A minibinder against UPF0145 protein ENN81_11515

The target is the bacterial UPF0145 protein ENN81_11515.

Target sequence: MNDVQIFTVPILMGINIQQYKGIVIVRNVRAVNIIRDFFTSFRDIFGGRSESYQEVMRQMQDDVVREAKEEAIRLGANAIVGFELDYETVGSKNKSLLMASARGTAVVI

Starting binder sequence: SRKAKGKALFKLIVKYFRELHEEGLSPKNAFLTLDSAYKVMMKAAGGSLTKEQTKRLFKKALEESGIEEGKEEIIRIIEREIEIDFEIAANQ

Computed backbone of the complex, before any changes:
């Protein structure tokens, strides 16, 4: 597995940044109303426990982190510094879209 | 019965692919929405499809949904994401 290190801080004590390779920006979207409807419908068929939105949010996080690492590799980097992950809702209140955004600076360390 | 549940699952996935088309989501985000929800609920129900059955389920549901935009690319995304899903599960 390609290992790109992720750091939330822009500067690492004791580690020199050899090269700055560019900015990483990644966005993914989920339709949260559809996830809720799917949970209900699925449970009607198969039974099971209550929905776990925390697990879906974790999966979104993992997806955008993975895509950010892939983009850093494409830029020729082995690390991302100043990494931030943000969520925002878009669309109408009855049909909410959740957007996860990851950003940072791709570097060689 | 298991056959009835399998058919119901297929219809459910098709239904929500169509609804995502109506919402205007990109085909990638449509699939990611469904995959995220499916994984949570299948684990909670204690059910298990094989990797190949899971790929077939989503690919056939995409075909039945009528989504034509970027279909070849979405098929590749389905293949890749299901491989990753099973790789992660194997490491837990």
């Amino acid at each position: 597995m390609n290992d790109v290190q992720i750091f939330t801080v822009p500067i690492l004590m004791g580690i020199n940044i050899q090269q700055y390779k560019g900015i990483v920006i990644v966005r993914n979207v989920r339709a949260v109303n559809i996830i809720r409807d799917f949970f209900t419908s699925f449970r009607d068929i198969f039974g099971g426990r209550s929905e776990s939105y925390q697990e879906v949010m974790r999966q979104m996080q993992d997806d955008v982190v993975r895509e950010a690492k892939e983009e850093a590799i494409r830029l020729g980097a082995n690390a991302i510094v100043g990494f931030e992950l943000d969520y925002e809702t878009v669309g109408s209140k009855n049909k909410s879209l959740l957007m996860a955004s990851a950003r940072g600076t791709a570097v060689v360390i | 019965s298991r056959k009835a549940k399998g058919k119901a699952l297929f219809k459910l996935i098709v239904k929500y692919f169509r609804e995502l088309h109506e919402e205007g989501l990109s085909p990638k985000n449509a699939f990611l929405t469904l995959d995220s929800a499916y994984k949570v609920m299948m684990k909670a129900a204690g059910g298990s499809l094989t990797k190949e059955q899971t790929k077939r389920l989503f690919k056939k549901a995409l075909e039945e949904s009528g989504i034509e935009e970027g279909k070849e690319e979405i098929i590749r995304i389905i293949e890749r994401e299901i491989e990753i899903d099973f790789e992660i599960a194997a490491n837990q």

All structures and binding effects described here come from computation, and none has been measured.

The first mutant of the starting design combines Val40Lys, Met42Phe and Glu87Val. In binder helix 2, Val40 touches target Phe39 and Glu55, and Met42 touches target Phe42, while Glu87 in helix 4 has no lasting contact. The mutant is predicted to bind far worse than the start, which remains the reference, the best design so far. No reliable binding mode emerges. A charge beside Phe39 or a crowded ring could be responsible, but the effects cannot be separated.

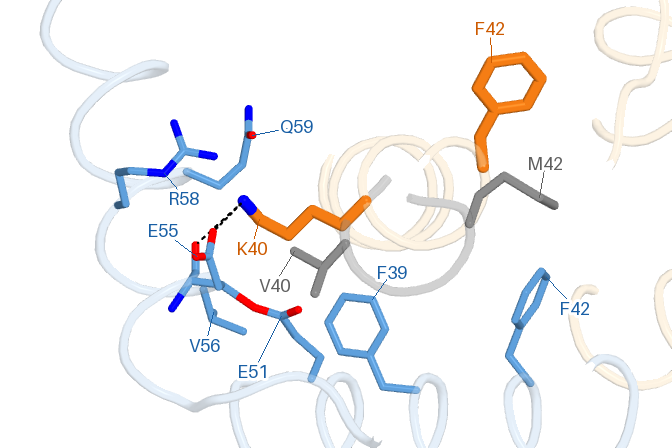
Val40Lys and Met42Phe near target Phe39, Phe42 and Glu55, with old side chains gray, new ones orange and target residues blue. Here and below, any dashes link polar atoms that lie close in one sampled model; a bond that most other predictions lack is treated as absent in the text.

Next come Ala45Met, Arg80Glu and Glu81Ala. Binder Ala45, in helix 2, grazes target Phe42, Phe46 and Gly47. In helix 4, Arg80 and Glu81 form salt bridges with target Glu70 and Arg66, respectively. The mutant comes out behind in the prediction. Met45 rests against Phe46 and Gly47, but both bridges vanish, as does one from binder Lys28 to target Glu67. The lost charge pairs probably outweigh the added packing.

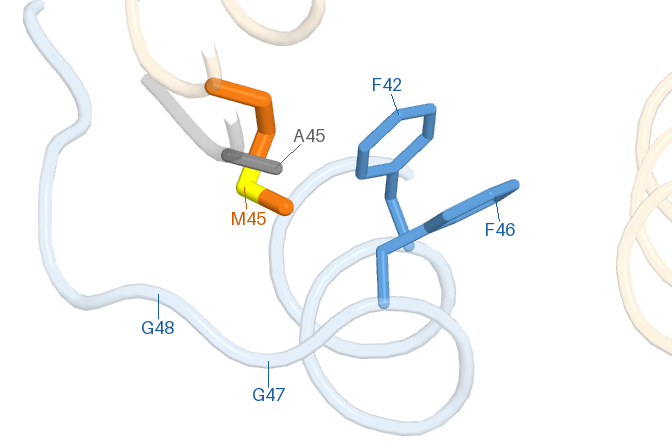
Ala45Met beside target Phe42, Phe46 and Gly47.

Tyr38Val and Met42Phe alter helix 2 residues that lie against target Phe38 and Phe42, respectively. Together they are predicted to destabilize the complex. Val38 still reaches Phe38, and the new ring meets target Phe42 and Phe46, but binder Ala37 loses target Ile35. The changed side-chain shapes may seat the helix less well.

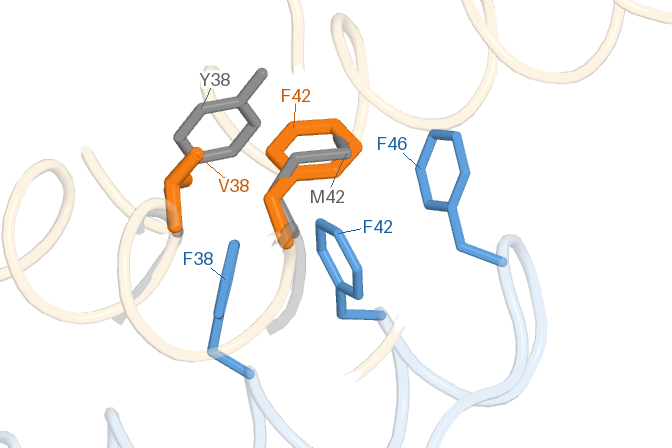
Tyr38Val and Met42Phe with target Phe38, Phe42 and Phe46.

Met42Phe is then tried alone, again replacing the methionine that touches target Phe42. It is predicted to be damaging. Here the ring makes no lasting contact, and binder Leu12 and Ile13 lose target Phe42 and Phe38. Flexible methionine seems to fit this spot better than a rigid ring, even though the target surface is aromatic.

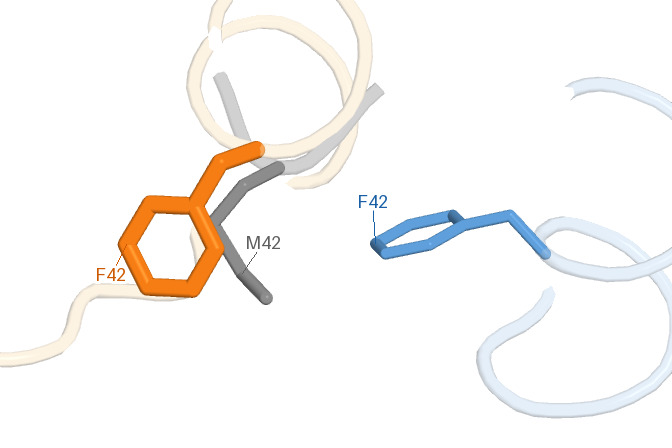
Met42Phe and target Phe42.

Ile13Val, Thr33Val and Met41Lys are made together. Binder Ile13, in helix 1, touches target Phe38. In helix 2, Thr33 lies against target Arg30, Ala31 and Ile35 and hydrogen-bonds to the Ala31 backbone, while Met41 touches target Phe38, Phe39, Phe42, Arg43 and Glu51. Predicted binding is far worse, with no dependable placement of the binder. Valine cannot make threonine's side-chain hydrogen bond, and lysine brings a charge among aromatic rings, so either could contribute.

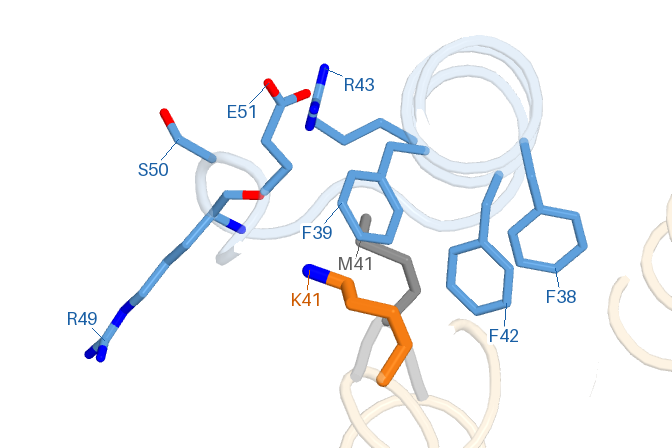
Met41Lys laid onto the reference pose, near target Phe38, Phe39, Phe42 and Arg43.

Leu12Pro and Val40Ile change a helix 1 leucine that touches target Phe38, Ser41 and Phe42, and the helix 2 valine beside target Phe39 and Glu55. The pair comes out far behind in the prediction, and the binder's position is uncertain. Proline is the likelier cause because it interrupts helical hydrogen bonding, though Val40Ile is not tested alone.

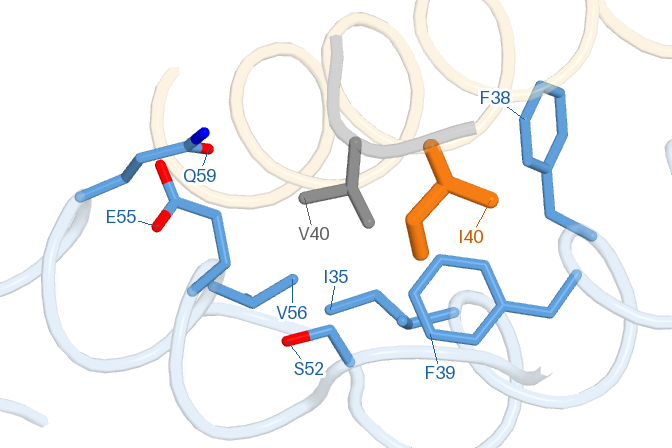
Val40Ile laid onto the reference pose, near target Phe39, Glu55 and Val56.

Arg80Trp replaces the helix 4 arginine that pairs with target Glu70 and sits near the like charge of target Arg66. The mutation is predicted to destabilize the complex. Tryptophan only brushes Glu70, and binder Leu32 loses its backbone hydrogen bond to target Arg30. The salt bridge appears to be worth more than relief from the nearby repulsion.

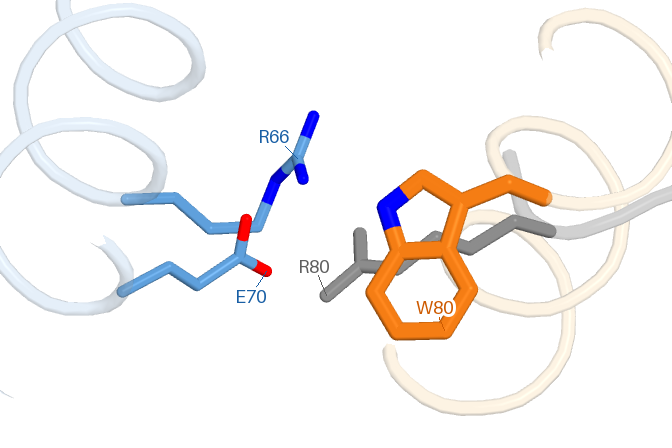
Arg80Trp with target Arg66 and Glu70.

Asn29Asp changes a helix 2 residue that touches Val29 in a target strand and hydrogen-bonds to its backbone. It is predicted to stabilize the complex and becomes the reference. Asp29 now lies against target Arg27, while binder Glu19 and Leu20 gain target Ile34 and Ile35. A negative charge may suit this arginine-bearing strand, but no salt bridge to Arg27 appears, and later models put Asp29 back on Val29. The cause is therefore unclear.

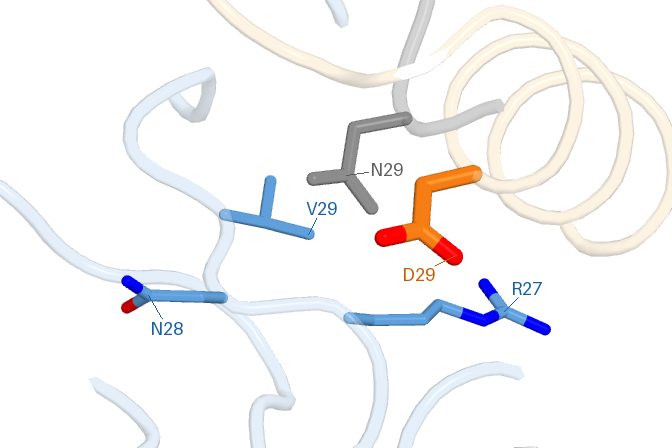
Asn29Asp beside target Arg27, Asn28 and Val29.

Ala30Gln and Met41Gln both fall in helix 2, where Ala30 has no lasting target contact and Met41 touches target Phe38, Phe39 and Phe42. The mutant comes out ahead in the prediction, and both mutations are carried forward. Gln30 stays clear of the target, Gln41 keeps the same aromatic partners, and binder Lys5 and Leu12 gain target Ile45. Glutamine is uncharged and close to methionine in length, which may let it fit, but neither mutation can be credited alone.

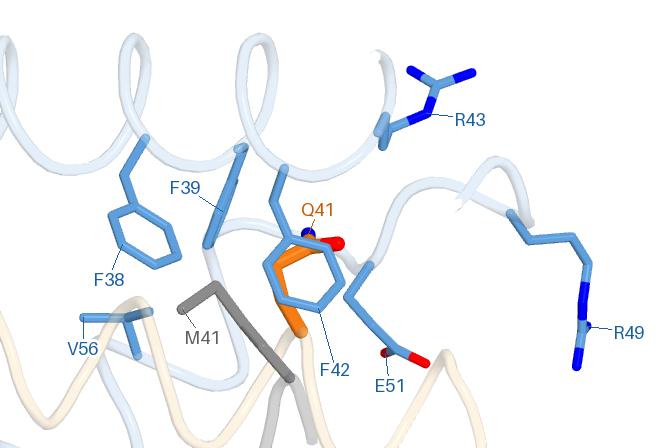
Met41Gln among target Phe38, Phe39 and Phe42.

Lys39Glu, Arg80Met and Glu81Leu follow. Binder Lys39, in helix 2, touches target Gln59. Arg80 pairs with target Glu70, and Glu81 lies near the like charge of target Asp63. The combination is predicted to bind worse. Glu39 only skims Gln59, and neither hydrophobic replacement holds a target contact. This again suggests that the charged target helix favors a charged partner.

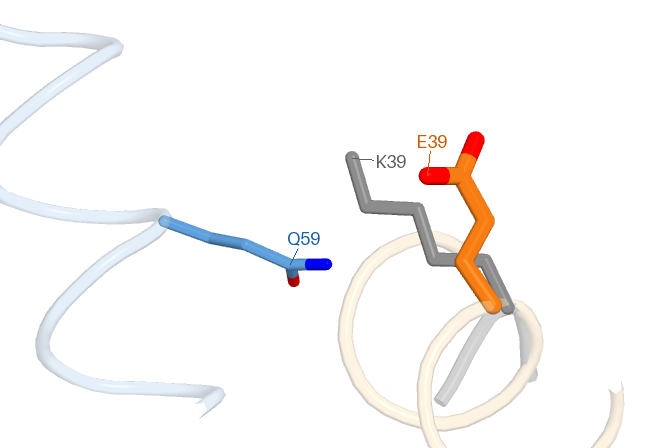
Lys39Glu and target Gln59.

Another mutant carries Glu19Trp, Asp29Glu and Ala45Leu. Binder Glu19, in helix 1, grazes target Ile34, Asp29 touches target Val29 and hydrogen-bonds to its backbone, and Ala45 touches target Phe42. The set is predicted to be tolerated with no clear gain, so the reference stays. Trp19 covers target Ile34 and Asp37, and Leu45 adds target Phe46, while Glu29 keeps the Val29 contact without the hydrogen bond. Gains and losses may cancel.

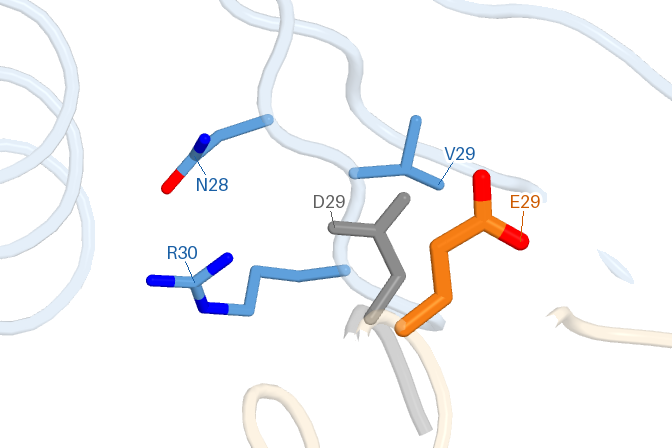
Asp29Glu beside target Asn28, Val29 and Arg30.

Tyr16Trp, Glu19Asp and Glu23Leu all lie along binder helix 1. Tyr16 touches target Ile34, Asp37 and Phe38 and hydrogen-bonds to the Asp37 backbone, Glu19 grazes Ile34, and Glu23 rests on it. The three together are predicted to be damaging. All still reach Ile34, but Trp16 loses Asp37, and binder Leu34 loses target Phe38. The larger ring may disturb neighboring packing, though its effect is not isolated.

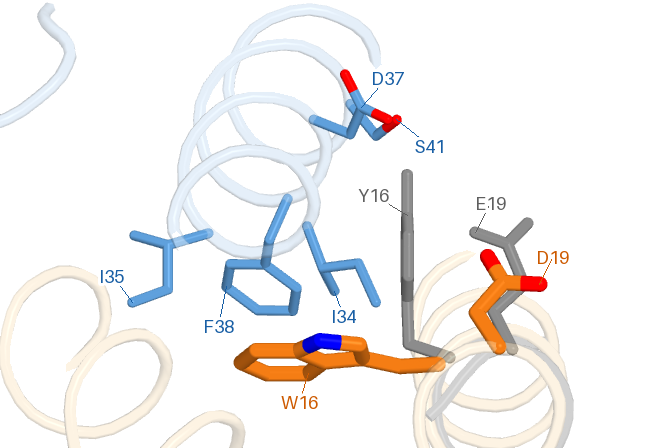
Tyr16Trp and Glu19Asp near target Ile34, Asp37 and Phe38.

Leu12Ile, Glu23Met and Gly47Leu are combined next. Binder Leu12 touches target Phe38, Ser41, Phe42 and Ile45, Glu23 touches target Ile34, and Gly47, in the loop after helix 2, has no lasting contact. This mutant is predicted to bind better and becomes the reference. Ile12 gives up Phe42, but Met23 adds target Ala31, Leu47 reaches target Phe46, and binder Tyr16 hydrogen-bonds to target Ser41. Covering both ends of the target's hydrophobic helix plausibly helps, although the individual contributions are unknown.

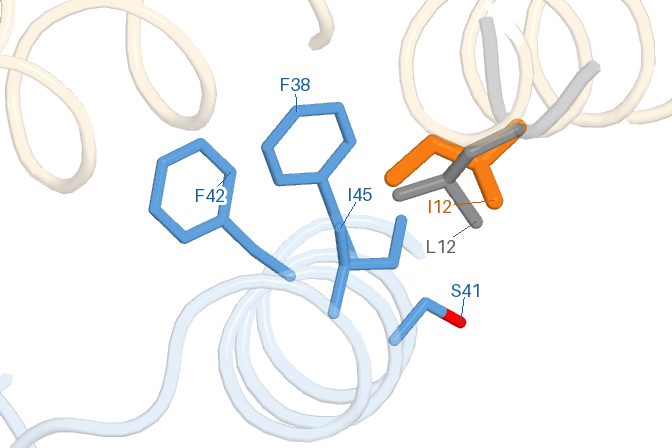
Leu12Ile with target Phe38, Ser41, Phe42 and Ile45.

Ala37Leu enlarges a helix 2 residue that sits against target Ile35, Phe38 and Phe39. It is predicted to destabilize the complex strongly. Leu37 keeps those partners and adds target Ile34, but binder Glu19 and Met23 both lose Ile34. Leucine probably wedges apart surfaces that alanine allows to meet closely.

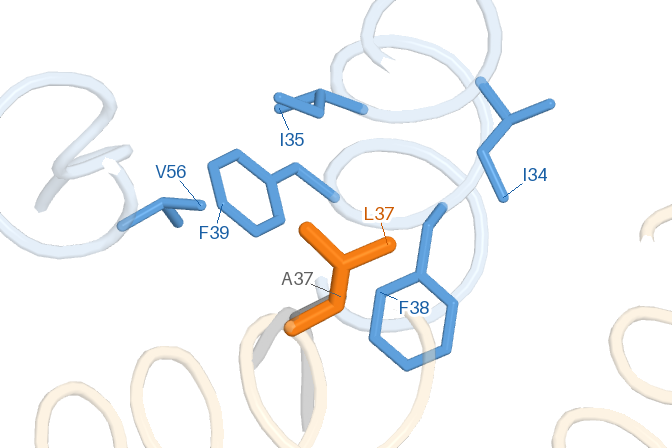
Ala37Leu among target Ile34, Ile35, Phe38 and Phe39.

Tyr16Glu replaces the helix 1 ring that touches target Ile34, Asp37 and Phe38 and hydrogen-bonds to target Ser41 and the Asp37 backbone. The prediction comes out about level, and the mutation is not kept. Glu16 retains only the packing on Ile34 and sits near the like charge of Asp37. These contacts do not explain the tolerance, but the tyrosine seems less essential than it looks.

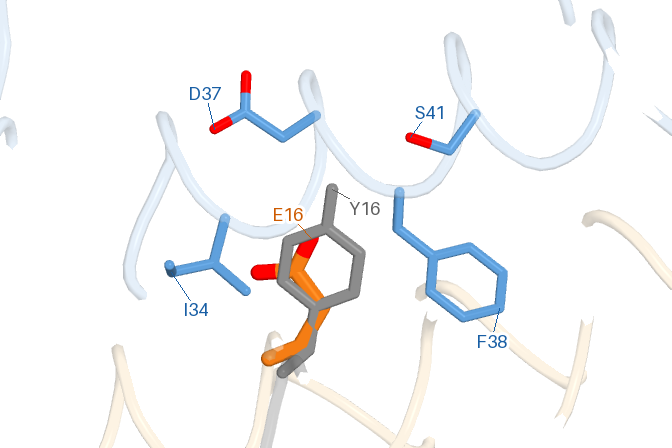
Tyr16Glu near target Ile34, Asp37, Phe38 and Ser41.

Asp29Asn restores the original residue where the binder's aspartate touches target Val29 and hydrogen-bonds to its backbone. The reversal is predicted to be about neutral, and Asp29 stays. Asparagine makes the same contacts, so any earlier benefit of the charge seems to depend on the rest of the design.

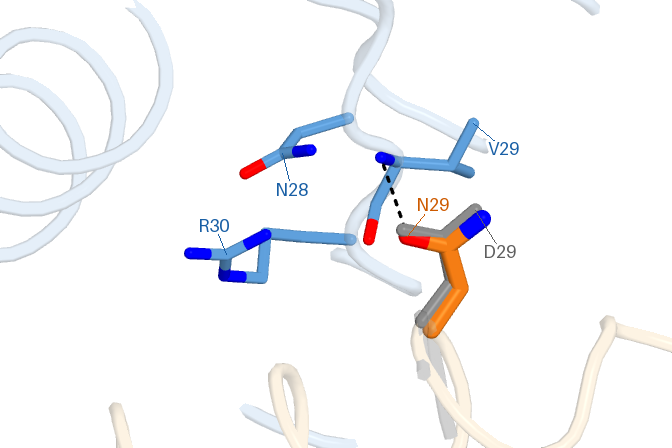
Asp29Asn beside target Asn28, Val29 and Arg30.

The best design overall carries Leu12Ile, Glu23Met, Asn29Asp, Ala30Gln, Met41Gln and Gly47Leu. It is predicted to bind far better than the start, with a confidently modelled interface.

Final binder sequence: SRKAKGKALFKIIVKYFRELHEMGLSPKDQFLTLDSAYKVQMKAAGLSLTKEQTKRLFKKALEESGIEEGKEEIIRIIEREIEIDFEIAANQ

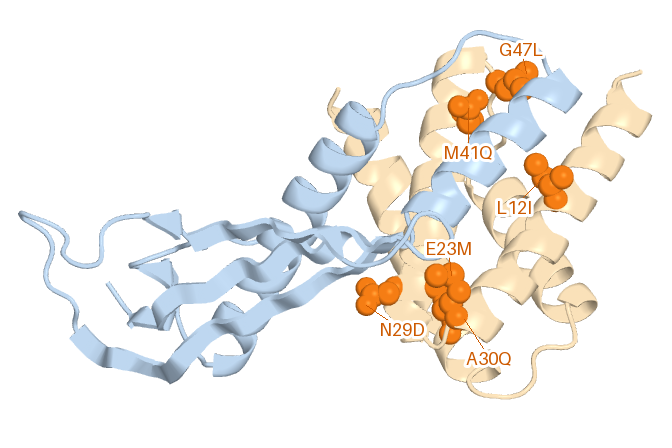
The final complex, with the target pale blue, the binder pale orange and side chains that differ from the start as orange spheres.

The predictions favor a close, largely hydrophobic fit along target Ile34, Ile35, Phe38, Phe39, Phe42, Ile45 and Phe46. On the binder, this means a small residue at 37, flexible methionine at 42, aliphatic side chains at 12 and 40, and an uncharged one such as glutamine at 41. Hydrophobic residues at 23 and 47 extend the coverage, though their support comes from a combined mutant.

Around this core, the favored design keeps binder Asp29 (asparagine does about as well) and Thr33 hydrogen-bonded to the backbone of target Val29 and Ala31. It also pairs binder Lys28, Arg80 and Glu81 with target Glu67, Glu70 and Arg66. The clearest changes to avoid are leucine at 37, phenylalanine at 42 and loss of the arginine at 80. Proline at 12 and lysine at 40 or 41 are also suspect, on evidence from combinations alone. Added bulk is not enough, since several larger side chains reach more of the target without improving predicted binding.